Refining a minibinder against a HigA family antitoxin

An arginine lying beside a patch of valine, isoleucine, phenylalanine and methionine distinguished this site on the HigA family addiction module antitoxin from Idiomarinaceae. None of the binders described here was made or assayed, so all structures and binding effects are predictions.

Target sequence: MRLQMNRVPTHPGTVLLERILKPRQLSLQKAAVNLGVSAKHLSEITRAMKPVTPSMAYRIELATGFSAEMFLRMQIKHDLYQLRQQHFDDVTAIT

Starting binder, 63 residues: FAEELRRLLRELKRRGTSRSDAFMFAEDHFDDFLDANPSLFGEEEERRLGEIQSKIFYEFFPQ

This is the structural model for those sequences.
């Protein structure tokens, strides 16, 4: 589990865009067809505005061969980092 | 950055690591590097570093 306090972990949508789509010179429109989602939805994911859900992670695995589990792990790291920046007054340790 | 990534990928290739697993390890390396060098990288520098990562990764694990 990441414990660093000074950088937001890379969003899985950023990885999809920068490490997979751009090197293949795939437009968001073409990639959206491959993934079976709207170009608008894919754009929001690649801009880190929407999460990579389990369904989306699996679609990426089917289309690219890169692990769905990897994308979900990245999403969890990103979300937990942001949650750790928040304070929860209503939670007490279970003993 | 680039030298450390090449060392990692060279070792992963020698061990017979799958392309998918190597991709995961490279992304972990990317985040670890940026965490170790906080505030020195803005969003644009991070994107440029990501382009370097992609070039090097596909050099070792091509399509």
């Amino acid at each position: 589990m990441r414990l660093q306090m000074n950088r937001v972990p890379t969003h899985p949508g950023t990885v999809l865009l920068e490490r997979i789509l751009k090197p293949r010179q795939l437009s968001l429109q073409k990639a959206a067809v491959n993934l079976g989602v709207s170009a608008k939805h894919l754009s929001e994911i690649t801009r880190a505005m929407k999460p990579v859900t389990p369904s989306m992670a699996y679609r990426i695995e089917l289309a690219t061969g890169f692990s769905a589990e990897m994308f979900l792990r990245m999403q969890i790291k990103h979300d937990l980092y942001q949650l750790r920046q928040q304070h929860f007054d209503d939670v007490t340790a279970i003993t | 950055f680039a030298e450390e990534l090449r060392r990692l990928l060279r070792e992963l290739k020698r061990r017979g690591t799958s392309r998918s697993d190597a991709f995961m390890f490279a992304e972990d390396h990317f985040d670890d590097f940026l965490d170790a060098n906080p505030s020195l990288f803005g969003e644009e520098e991070e994107r440029r570093l990501g382009e370097i990562q992609s070039k090097i990764f596909y050099e070792f694990f091509p399509q």

That arginine, target Arg19, formed a salt bridge with Glu27 on the binder's second helix. Nearby, binder Phe23 and Met24 covered hydrophobic surface, while binder Asp31 and the third helix's Glu46 paired with target Arg7. This binder was the first working design, meaning the best so far, on which substitutions were made and against which they were judged.

Design 1. Ala36Val with Gln53Arg was predicted to be severely damaging. Binder Ala36 had made no lasting target contact, and Gln53 had only grazed target Arg19. One arginine may have repelled the other, but the variant could not be placed reliably on the target, and neither substitution could be blamed alone.

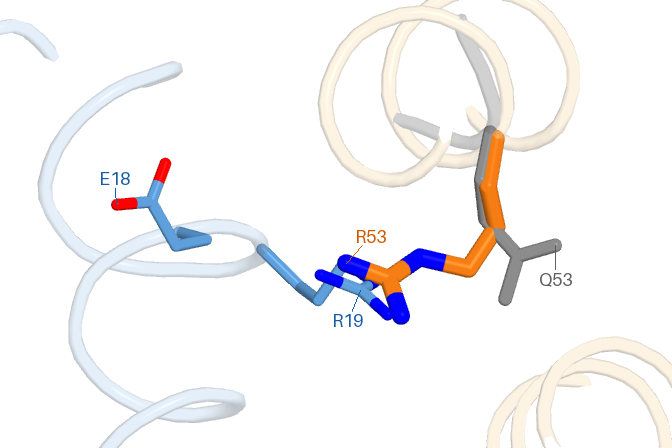
Gln53Arg, overlaid on the earlier pose, with the old side chain gray, the new one orange, and target Glu18 and Arg19 blue. Here and below, any dashes link polar atoms that lie close in one sampled model; only those that persist from model to model count as bonds in the text.

Design 2. A binder carrying Glu27Leu and Asp35Glu was predicted to bind more weakly. Leu27 still rested against target Val15 but gave up the salt bridge and packing with target Arg19. Position 35 traded a salt bridge with target Arg2 for packing against Arg7, and binder Asp31 lost its hydrogen bonds to target Thr10. The missing polar contacts plausibly outweighed the gains, which included a hydrogen bond from binder Gln53 to target Arg19.

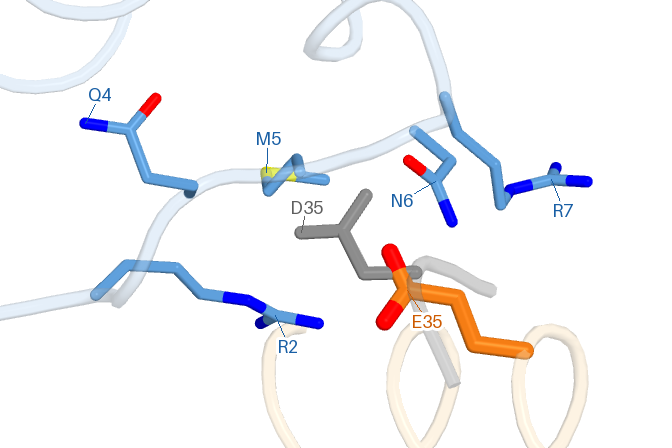
Asp35Glu with target Arg2, Asn6 and Arg7.

Design 3. Pairing Asp35Glu with Tyr58His was predicted to weaken binding greatly, and no dependable pose emerged. On the binder's third helix, Tyr58 had lain against target Pro23 and hydrogen-bonded to target Arg24 and the Arg19 backbone. The shorter histidine might not have spanned those partners, although disturbing the Asp35 salt bridge could also have contributed.

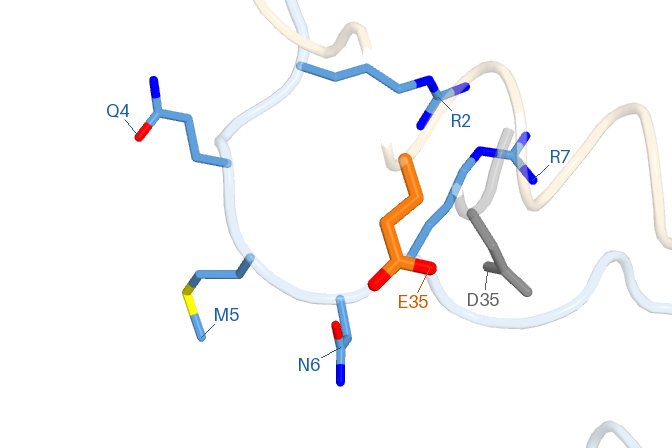
Asp35Glu beside target Arg2, Met5 and Arg7.

Design 4. Asp35Val alone was predicted to be damaging. Valine packed against target Arg7 but could not replace the salt bridge to target Arg2, suggesting that this basic loop suited a carboxylate better than a hydrophobic group.

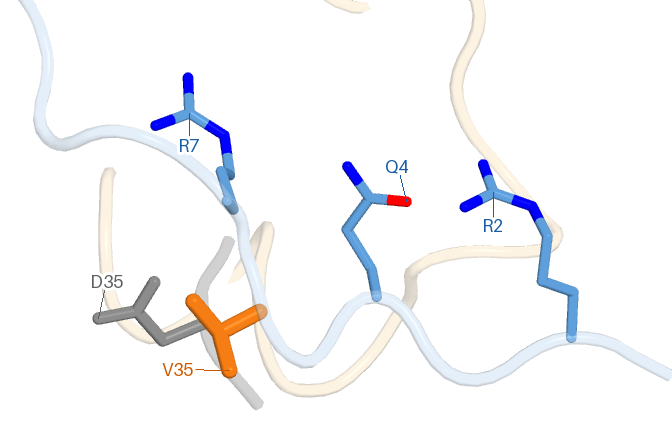
Asp35Val with target Arg2, Gln4 and Arg7.

Design 5. Arg19Lys and Asp31Glu together were predicted to be tolerated, with no clear gain, and were not kept. Binder Lys19 still touched target Phe66 and still held a positive charge near target Arg24. Glu31 preserved the bonds to target Arg7 and Thr10. Unchanged charges and partners probably explained the unchanged outcome.

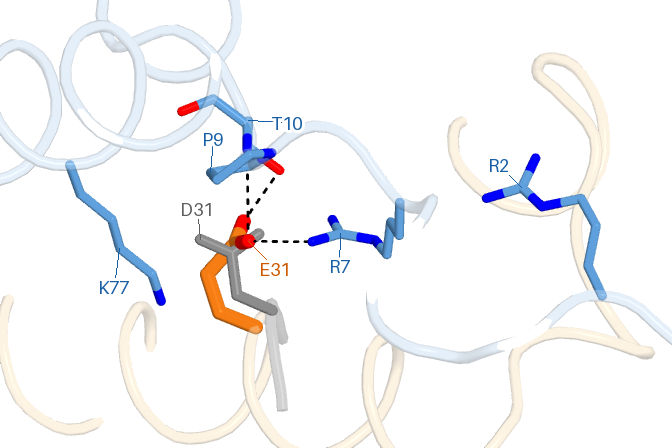
Asp31Glu among target Arg7, Pro9, Thr10 and Lys77.

Design 6. With Gln53Thr, the binder was predicted to bind more weakly. Both side chains merely brushed target Arg19, and binder Met24 even gained contact with target Met74, so the contacts did not explain the result.

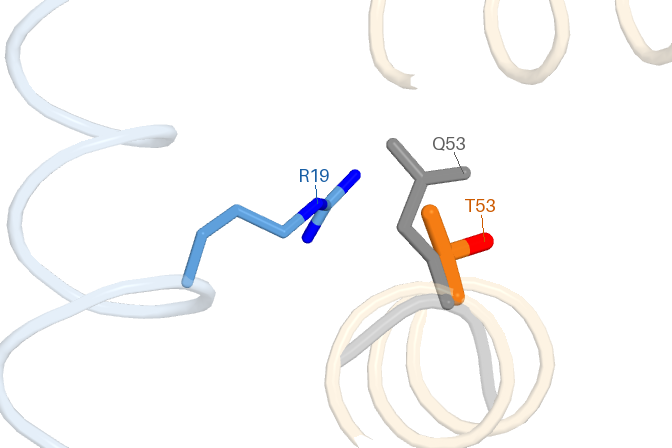
Gln53Thr beside target Arg19.

Design 7. Arg19Gln with Phe25Ala was predicted to be advantageous, and this became the working design. Binder Gln19 kept the packing against target Phe66 without bringing a positive charge near target Arg24. Position 25 had no steady target contact before or after. Elsewhere, binder Met24 reached target Met74, while binder Gln63 lost its hydrogen bond to target Arg24. Relief of repulsion was a likely explanation, consistent with lysine's lack of benefit, but the substitutions were never separated.

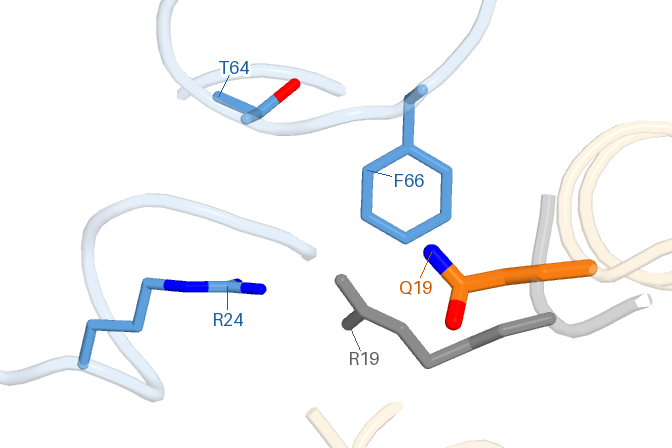
Binder Arg19Gln with target Arg24, Thr64 and Phe66.

Design 8. Phe23Leu, Phe41Tyr and Ser54Thr gave a binder predicted to bind more tightly, and all three were carried forward. The smaller Leu23 kept contact with target Arg19 and Phe66 and met Met70, but left Val15, Ile20 and Met74. In a binder loop, Tyr41 settled against target Arg7, where phenylalanine had made no lasting contact. Thr54, with its extra methyl group, packed against target Arg19 and Pro23 in place of serine's hydrogen bond to the target Glu18 backbone. Packing along the arginines may have helped, though the credit belonged to the set.

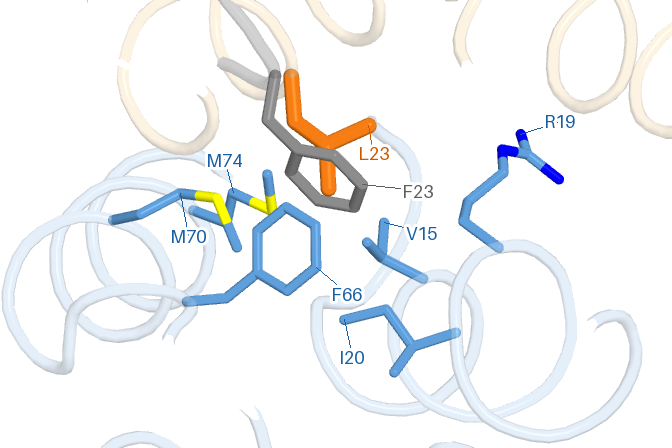
Phe23Leu among target Val15, Arg19, Ile20, Phe66, Met70 and Met74.

Design 9. Gly50Ser was predicted to be advantageous and joined the working design. Glycine, on the third helix, had scarcely reached target Arg19, whereas serine hydrogen-bonded to it through both side chain and backbone. Binder Gln53 also packed against that arginine, Thr54 bonded to the target Glu18 backbone, and Asp35 touched target Asn6. A small hydroxyl group apparently supplied a well-placed partner for the arginine.

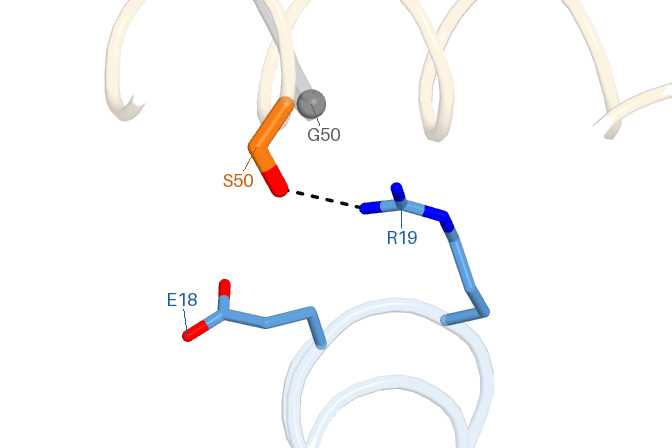
Gly50Ser with target Glu18 and Arg19.

Design 10. For Asp28Glu with Phe30Arg, the prediction was weaker binding. Glu28 retained aspartate's salt bridge to target Lys77. Phe30 had only skimmed the target, while Arg30 hydrogen-bonded to target Thr10 but put positive charge near target Arg7 and Arg19. Repulsion was a plausible cost, as was the loss of binder Asp31's salt bridge to target Lys77.

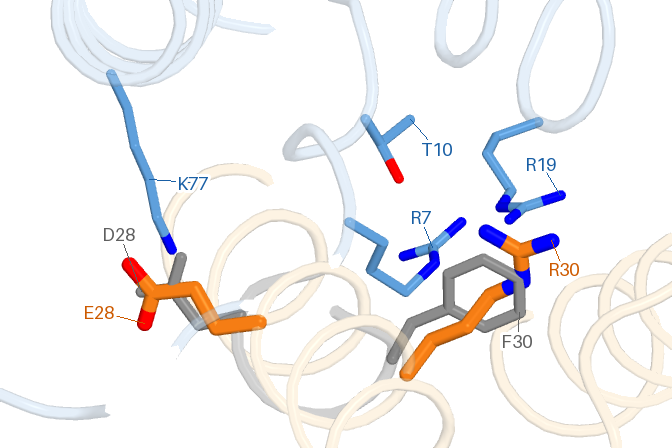
Phe30Arg and Asp28Glu with target Arg7, Thr10, Arg19 and Lys77.

Design 11. Asp35Ala was predicted to be damaging. By this stage, binder Asp35 lay against target Met5 and Asn6 and hydrogen-bonded to the backbone of target Asn6 and Arg7. Alanine made only a glancing contact with Arg7. Like valine earlier, it lacked the polar side chain that this loop seemed to favor.

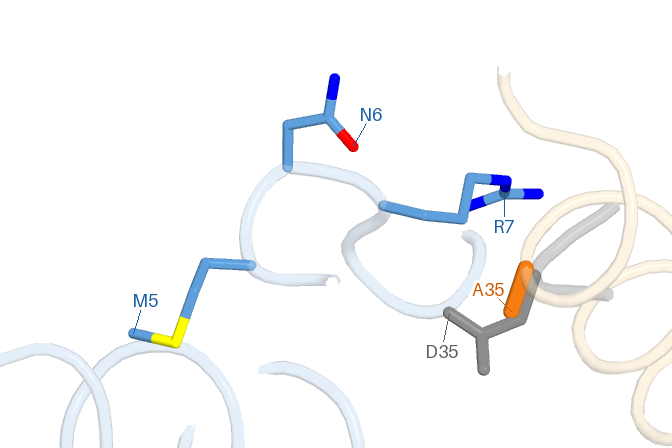
Asp35Ala with target Met5, Asn6 and Arg7.

Design 12. On its own, Phe30Arg was predicted to weaken binding. A lightly touching ring became a positive charge close to target Arg19. Binder Glu27 stopped packing against that residue, and binder Asp31 again lost its bridge to target Lys77. The arginine was thus unfavorable even without Asp28Glu, perhaps partly through repulsion.

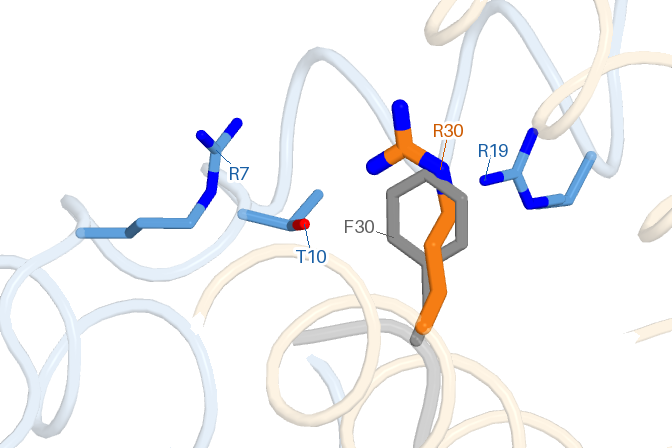
Phe30Arg with target Arg7, Thr10 and Arg19.

Design 13. The Phe30Gln variant was predicted to bind far more weakly. Glutamine gained a hydrogen bond to target Arg19, while binder Asp35 lost its packing against target Asn6, changes that hardly accounted for so large a drop. Since a neutral replacement also fared badly, charge could not be the whole explanation at position 30. The phenyl ring may have supported the binder's own fold.

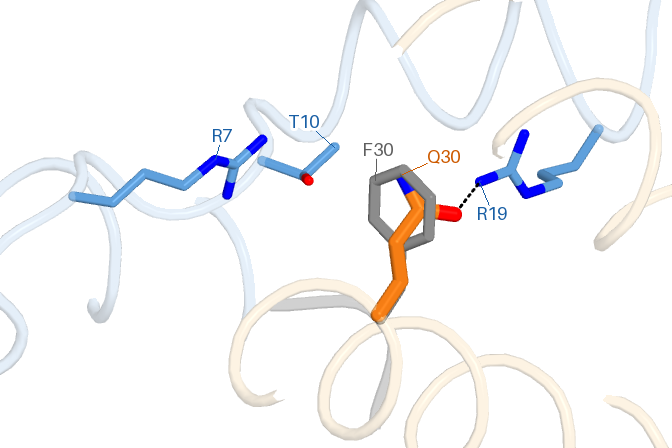
Phe30Gln with target Arg7, Thr10 and Arg19.

Design 14. Combining Leu34Ile and Glu46Asp was predicted to be highly damaging. Position 34 still packed against target Arg7 and position 46 still formed a salt bridge with it, leaving the result unexplained by contacts. Isoleucine and aspartate generally suit helices less well than the residues they replaced, which offered one possible reason.

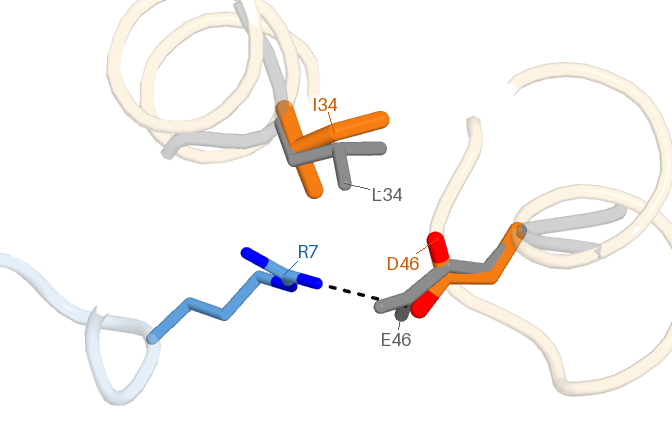
Leu34Ile and Glu46Asp beside target Arg7.

Design 15. Arg48Glu was predicted to be tolerated, leaving binding about the same, and was not retained. Neither side chain engaged the target steadily, which probably explained why reversing the charge mattered little, although binder Asp35 lost its packing against target Asn6.

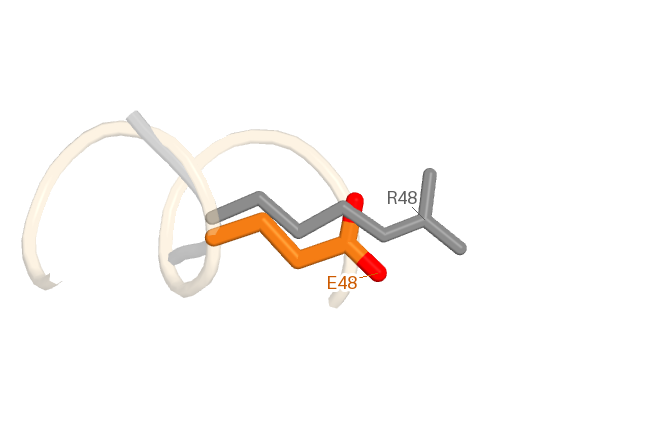
Arg48Glu, with no target residue near enough to be drawn.

Design 16. With Ser20Arg, Leu23Gln and Asp28His, the binder was predicted to bind much more weakly, and its placement became uncertain. Ser20 had bonded to the target Ser67 backbone and touched Met70, Leu23 had covered target Phe66 and Met70, and Asp28 had paired with target Lys77. Added bulk, polarity on a hydrophobic patch and a lost negative charge could each have contributed.

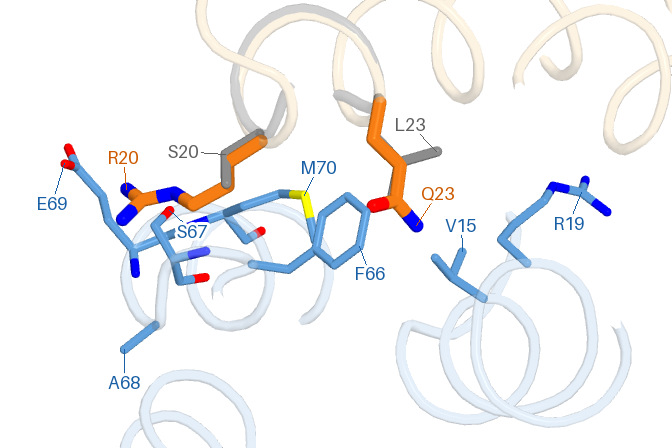
Leu23Gln and Ser20Arg, overlaid on the earlier pose, with target Arg19, Phe66, Ser67 and Met70.

The best overall was design 9, which carried Arg19Gln, Phe23Leu, Phe25Ala, Phe41Tyr, Gly50Ser and Ser54Thr. Its interface was modelled with confidence, and it was predicted to bind far more tightly than the starting binder.

Final binder: FAEELRRLLRELKRRGTSQSDALMAAEDHFDDFLDANPSLYGEEEERRLSEIQTKIFYEFFPQ

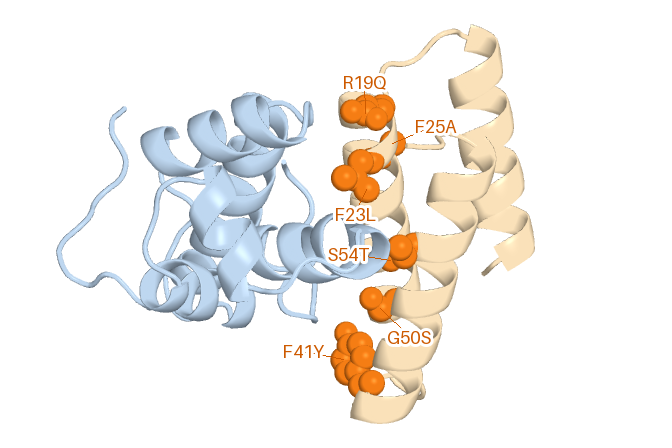
The final complex, with the target pale blue, the binder pale orange and side chains that differ from the start as orange spheres.

The predictions favored a binder that surrounded the target's arginines with acidic, hydroxyl and packing groups. Target Arg19 was met by binder Glu27, Ser50 and Thr54, and target Arg7 by binder Asp31, Leu34 and Glu46. Binder Asp35 held the target's loop backbone, while Asp28 paired with target Lys77. The patch around target Phe66 and Met70 suited hydrophobic binder residues at 23 and 24, with a small polar one at 20. Near target Arg24, the preferred binder offered a neutral glutamine at 19 and a tyrosine at 58.

The predictions disfavored added positive charge near the target's arginines, polar replacements for binder Phe30, nonpolar replacements for Asp35, and threonine at 53. They also argued for caution with conservative changes around target Arg7, where keeping the same contacts did not preserve predicted binding.